# Mutating a nanobody against ClpS

The target is the ATP-dependent Clp protease adapter protein ClpS from Corynebacterium efficiens.

Target sequence: MCSSPSAPTAEPDVEMDVHTVSSENLPWLCIVWDDPVNLMSYVTYVFQTVLGYSRKRANELMMQVHTEGKAVVSSGEKDKVEGDVKKLHVAGLWATMQQAG

Starting nanobody, numbered sequentially along the chain: EVQLVESGGGLVQAGGSLRLFCAASGFTSSNDVNSWLRQAPGKRREWVALIVSGDIIHYADSVKDRFTISRDNAKNTVSLQMNSLKPEDTAIYFCARQRVTRGSTVGGGYDYWGQGTQVTVSS

Backbone model:
Amino acid sequence: MCSSPSAPTAEPDVEMDVHTVSSENLPWLCIVWDDPVNLMSYVTYVFQTVLGYSRKRANELMMQVHTEGKAVVSSGEKDKVEGDVKKLHVAGLWATMQQAG
Amino acid sequence: EVQLVESGGGLVQAGGSLRLFCAASGFTSSNDVNSWLRQAPGKRREWVALIVSGDIIHYADSVKDRFTISRDNAKNTVSLQMNSLKPEDTAIYFCARQRVTRGSTVGGGYDYWGQGTQVTVSS
Repeated sequence: MCSSPSAPTAEPDVEMDVHTVSSENLPWLCIVWDDPVNLMSYVTYVFQTVLGYSRKRANELMMQVHTEGKAVVSSGEKDKVEGDVKKLHVAGLWATMQQAG
Repeated sequence: EVQLVESGGGLVQAGGSLRLFCAASGFTSSNDVNSWLRQAPGKRREWVALIVSGDIIHYADSVKDRFTISRDNAKNTVSLQMNSLKPEDTAIYFCARQRVTRGSTVGGGYDYWGQGTQVTVSS
């Protein structure tokens, strides 16, 4: 007699793996990606005006976008980061969000 | 391929301090998420702190104001300064690194893990 699997493997959404961390307290990250359409000076301007960085820090982040293809430009609660992504999209930048962890 | 090696763990009295180090080898990016996590016996692994670049830093509430994460880009090293240690901080501490990717929104997990270093805080 072949025993059937006694239960489907449809586990609840609870994480049971010791290598898995609870995601509900982890911050979200806003990422801007390199986009050859936008001038470097414009990207710096957007980081200053949309995200509130000093010119020096905005330029450092723009250089990360240029040299590494991307930069993490803001972080925090999901709603805050969703708002930052939307503002960056309105400004014509390529932005995504990702939860840390 | 990235390899992570933790060091600096040990035994310390409650109220004391330890500094953990995570050395990375292989290709890394300043945009990688660098995290410390810990796991006490019989408990889930919990996130402790993270740093992305030099100025995006977050802490779990349980360690906020006692622990400080920092990064030395020249040495490719992430540190965790742990002050005012409590017995509840006893755990294996892991450093982990997550690549920033397009399209990932929830629970992508960490791409690289160290082996862990034991921290034991005696009362």

All structures and binding outcomes here are computational predictions, and none comes from an assay.

## The framework and CDR2 face

L50V, in the nanobody's CDR2, is predicted to be damaging. Valine still rests against target Pro27, as leucine does, but framework Arg45 loses its packing and hydrogen bond with target Val18. The shorter side chain may change how this face settles, so Leu50 stays.

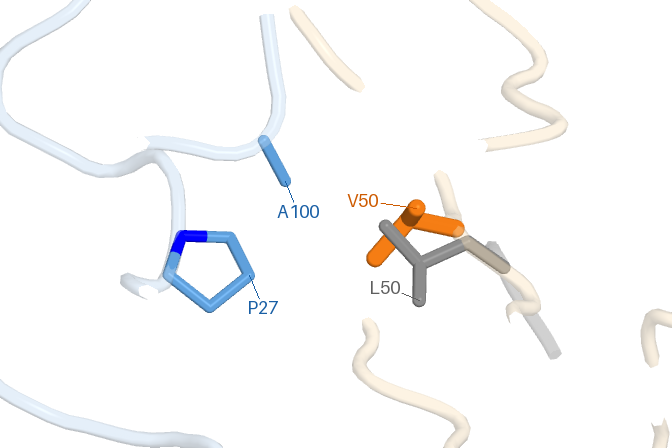
L50V near target Pro27 and Ala100, with the old side chain in gray, the new one in orange and target residues in blue. Here and below, any dashes link polar atoms that lie close in one sampled model; the text goes by what most predictions agree on, which may be fewer bonds.

## CDR3 and the edge of CDR1

In CDR3, V106W is predicted to be tolerated, with no real change. Valine's contact with target Trp28 gives way to a tryptophan that only grazes target Gln98 and Gln99. Binder Arg45 gains a backbone hydrogen bond to target Ser22 while binder Arg99 loses one to target Gln98, which may even out. The mutation is not kept.

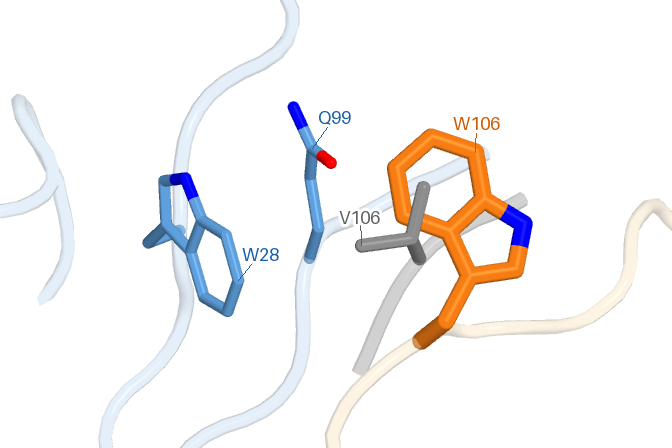
V106W with target Trp28 and Gln99.

The CDR1 mutation S30Y is also predicted to be tolerated. It trades a hydrogen bond to target Glu68 for packing against target Gln64, apparently an even exchange, and the working design keeps serine.

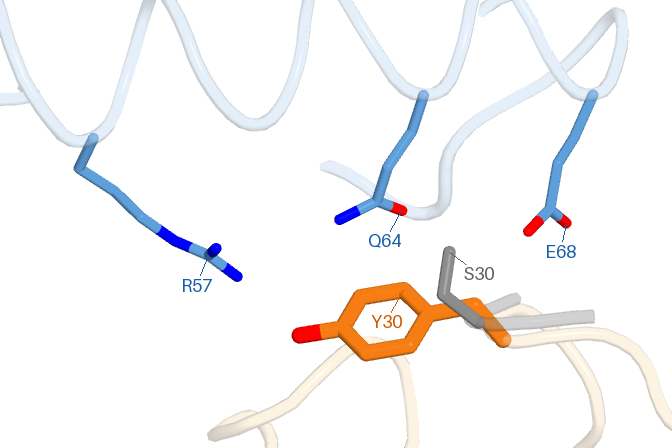
S30Y with target Arg57, Gln64 and Glu68.

T105S comes out neutral in the prediction. A backbone hydrogen bond between this CDR3 position and target Gln99 disappears, leaving serine in faint contact with target Gln98 and Gln99. That bond seems dispensable, but with nothing gained, Thr105 remains.

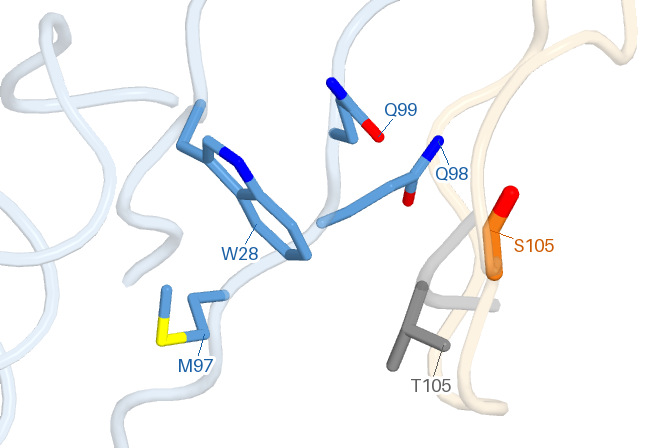
T105S with target Trp28, Met97, Gln98 and Gln99.

## The target helix from Arg57 to Glu68

S53D, in CDR2, is predicted to be advantageous. Serine hardly reaches target Arg57 and Gln64, whereas aspartate forms a salt bridge with the first and a hydrogen bond with the second. A carboxylate suits a positive charge and an amide donor, which probably outweighs the loss of binder Arg99's backbone bond to target Gln98. This variant becomes the working design.

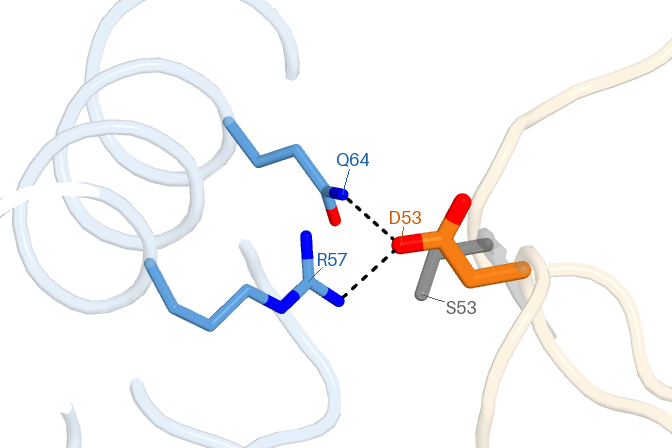
S53D with target Arg57 and Gln64.

Placing an aspartate in CDR1 with N31D is predicted to be damaging. Asn31 hydrogen bonds to target Glu68 and the backbone of Lys70 and Val72, and lies against Lys70 and Ala71. Aspartate gains a salt bridge to Lys70 but loses those hydrogen bonds and puts a negative charge beside Glu68, which also loses its bond from binder Ser29. Repulsion and the missing amide donor likely cost more than new hydrogen bonds in CDR3 return, and Asn31 stays.

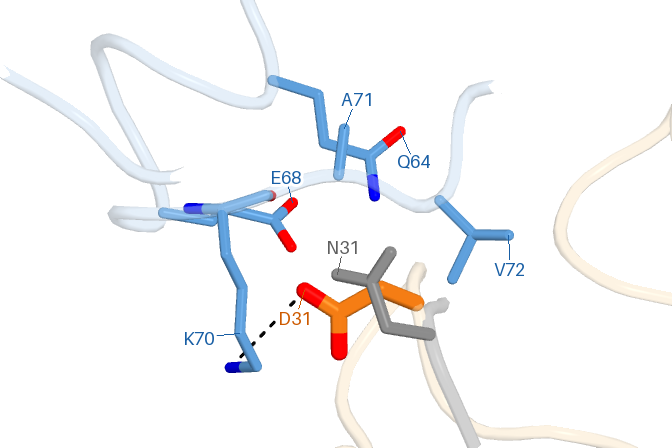
N31D with target Glu68, Lys70, Ala71 and Val72.

## CDR3 and the target strands

For V100Y, the predicted effect is damaging. Valine sits against target Ile31 and Lys70, and tyrosine reaches Trp33 and Val72 as well. However, binder Ser30 and Asn31 both lose their hydrogen bonds to target Glu68, and Asn31 comes off target Ala71. The ring seems to win its extra packing by displacing CDR1, and the variant is dropped.

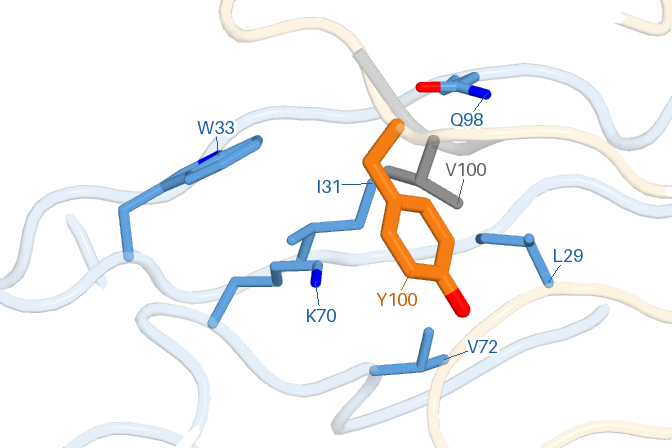
V100Y with target Ile31, Trp33, Lys70 and Val72.

G108Y is likewise predicted to be damaging and is set aside. Glycine has no stable target contact, and tyrosine merely brushes target Gly101. The contacts don't explain the result, though the loop may need glycine's flexibility.

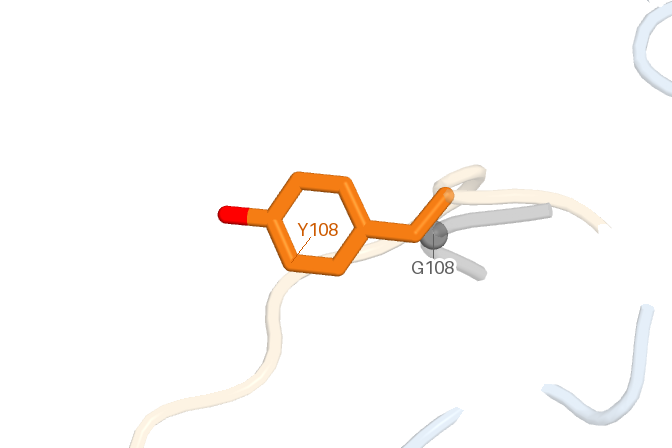
G108Y, with no target residue close enough to be drawn.

Earlier in the same loop, S104L is predicted to be damaging. Serine skims target Met97 and Gln98, and leucine skims only Met97. No firm contact changes, so the cause is unclear, but leucine may leave hydrophobic surface exposed. The working design still carries only S53D.

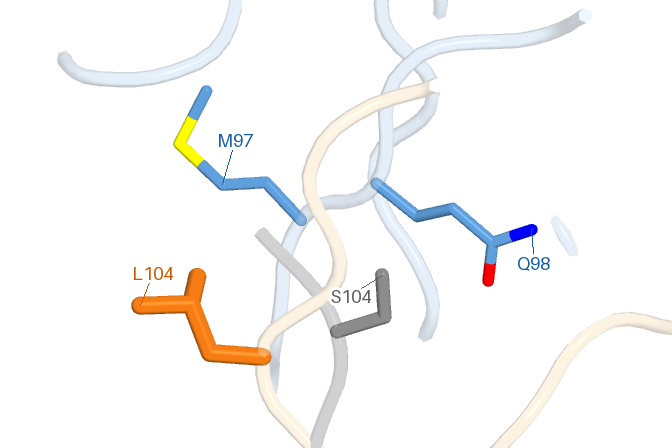
S104L with target Met97 and Gln98.

## CDR2 between the helix and the Val72 strand

I56M is predicted to be advantageous. Isoleucine packs against target Val72 alone, while methionine extends along Val72, Val73 and Ser74. Its longer, unbranched side chain can plausibly follow the strand more closely. The mutation joins S53D in the working design.

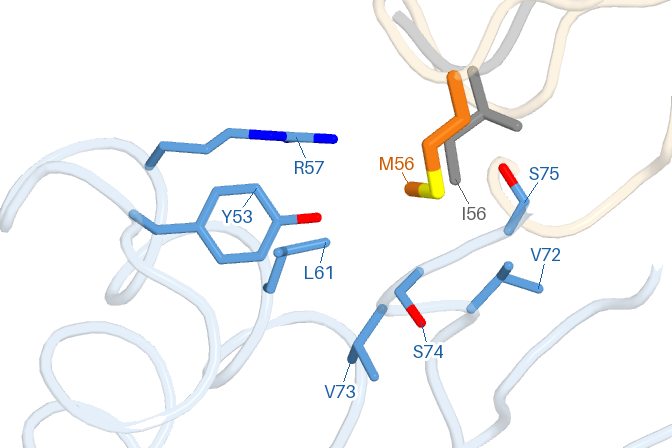
I56M with target Tyr53, Arg57, Leu61 and Val72 through Ser75.

Two residues along, H58V is predicted to be severely damaging. His58 lies against target Pro27 and Ser75 and hydrogen bonds to Ser75. With valine, the nanobody cannot be placed reliably on the target, so there are no new contacts to interpret. Valine lacks both the ring's reach and its polar nitrogens, either of which could matter. His58 is retained.

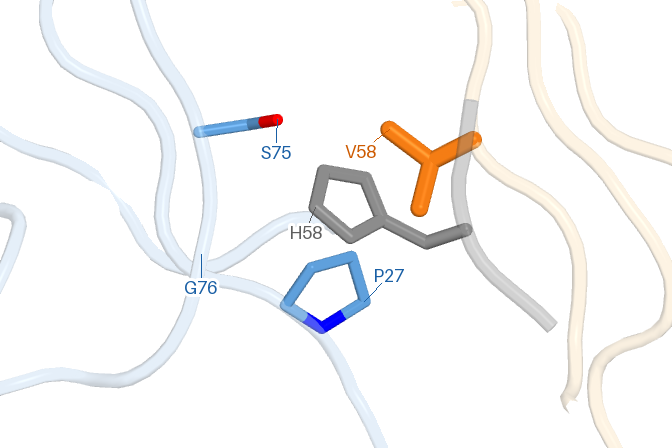
H58V with target Pro27, Ser75 and Gly76.

The prediction for M56D is also strongly damaging. Methionine's packing along target Val72 to Ser74 gives way to a complex too uncertain to read. Presumably a short, charged side chain cannot cover this partly hydrophobic patch and is costly to strip of water. Met56 stays.

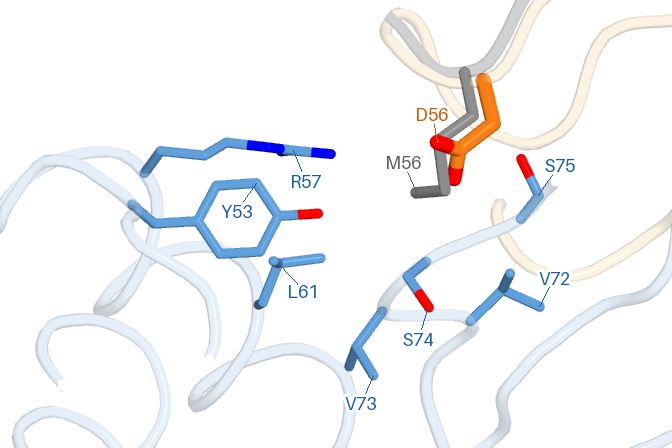
M56D with target Tyr53, Arg57, Leu61 and Val72 through Ser75.

D55G is predicted to be highly damaging. Asp55 forms a salt bridge with target Arg57, which glycine scarcely contacts, and binder Asp53 loses its own bridge to that arginine too. New hydrogen bonds elsewhere, including one from binder Asn31 to target Gln64, do not compensate. Asp55 may hold the arginine or the CDR2 turn in place for both bridges, and it is kept.

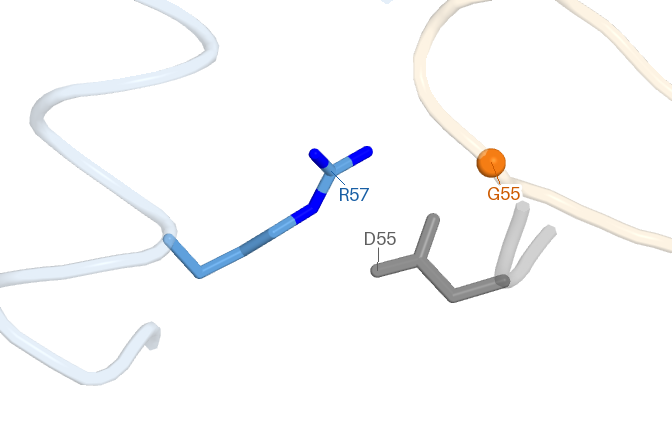
D55G with target Arg57.

With H58I, the predicted outcome is severely damaging. No trustworthy binding arrangement emerges to replace histidine's contacts with target Pro27 and Ser75. Isoleucine is larger than valine yet fares similarly, suggesting that aliphatic bulk cannot substitute for a flat ring or its hydrogen bond. The working design is unchanged.

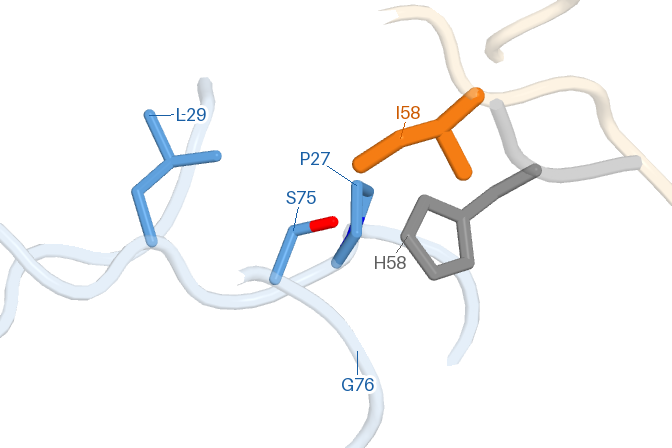
H58I with target Pro27, Leu29, Ser75 and Gly76.

## CDR3 at the target's C-terminus

Y110H is predicted to be tolerated, without benefit. Tyrosine rests on target Gly101, while the smaller histidine makes only glancing contact. Close packing here appears not to be essential, but the mutation is not carried forward.

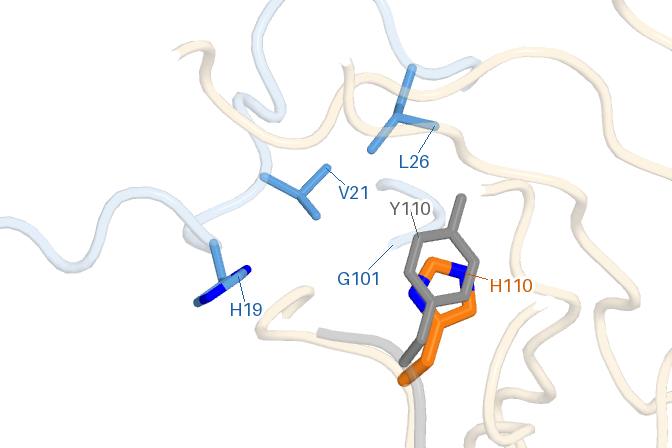
Y110H with target His19, Val21, Leu26 and Gly101.

Nearby, G107P is predicted to make little difference. Glycine lightly contacts target Gln99 and Gly101, proline only the latter, and framework Arg44 picks up packing against target Thr20. The loop apparently accepts a rigid residue here, though the working design keeps glycine.

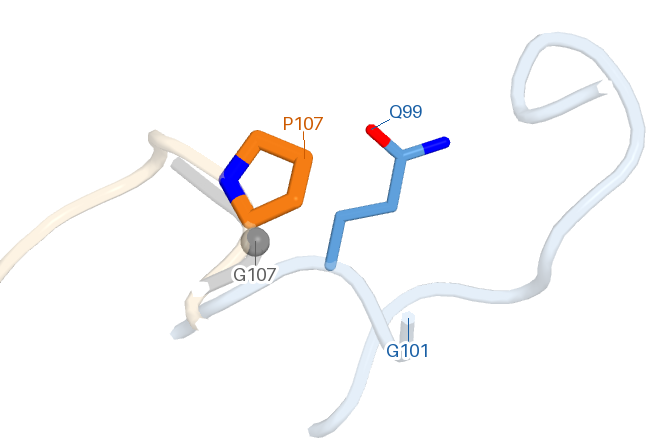
G107P with target Gln99 and Gly101.

Y110F, which removes the ring's hydroxyl, is predicted to be advantageous. Phenylalanine preserves the packing against target Gly101. Elsewhere, framework Trp47 gains contact with target Asn25, and binder Gln98 stops packing against Gly101. A less polar ring may let the neighboring framework settle better, although the contacts give no clear explanation. The mutation is kept.

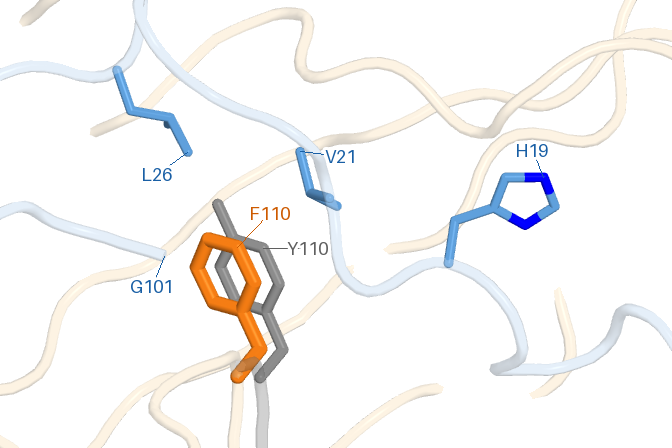
Y110F with target His19, Val21, Leu26 and Gly101.

## What ClpS wants from a binder

The best design combines S53D, I56M and Y110F. It is predicted to bind far better than the starting nanobody, with a confidently modelled interface.

Final sequence: EVQLVESGGGLVQAGGSLRLFCAASGFTSSNDVNSWLRQAPGKRREWVALIVDGDMIHYADSVKDRFTISRDNAKNTVSLQMNSLKPEDTAIYFCARQRVTRGSTVGGGFDYWGQGTQVTVSS

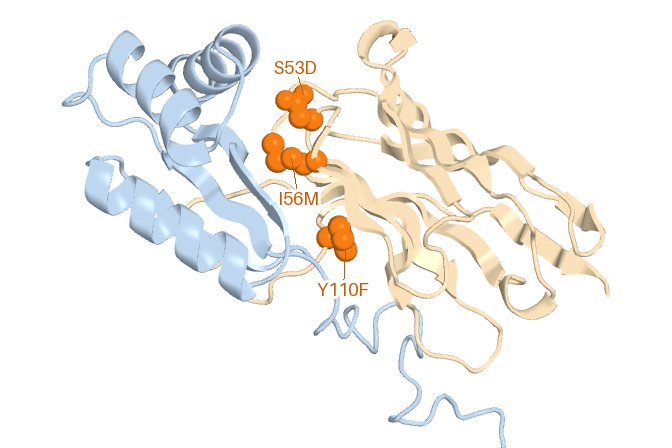
The whole final complex, with the target in pale blue, the binder in pale orange and the side chains changed by S53D, I56M and Y110F as orange spheres.

The predictions are most sensitive to CDR2. They favor aspartates at binder positions 53 and 55 facing target Arg57, a long hydrophobic side chain at 56 along target Val72 to Ser74, and histidine at 58 against target Pro27 and Ser75. The largest predicted losses come from glycine at 55, aspartate at 56 and branched aliphatic residues at 58.

On the rest of the binder, the predictions favor leucine over valine at 50, a neutral amide over an acid at 31 beside target Glu68, and a compact valine over tyrosine at 100. Phenylalanine is the best of the rings tried at 110. Framework Trp47 against target Asn25 to Pro27, and CDR3 Arg102 against target Trp33 and Trp94, also form part of the modelled interface, though no variant tests them. Binder positions 30, 105, 106 and 107 accept the substitutions tried without gain, while the predictions favor keeping 104 and 108 small, since added bulk there finds almost nothing to pack against.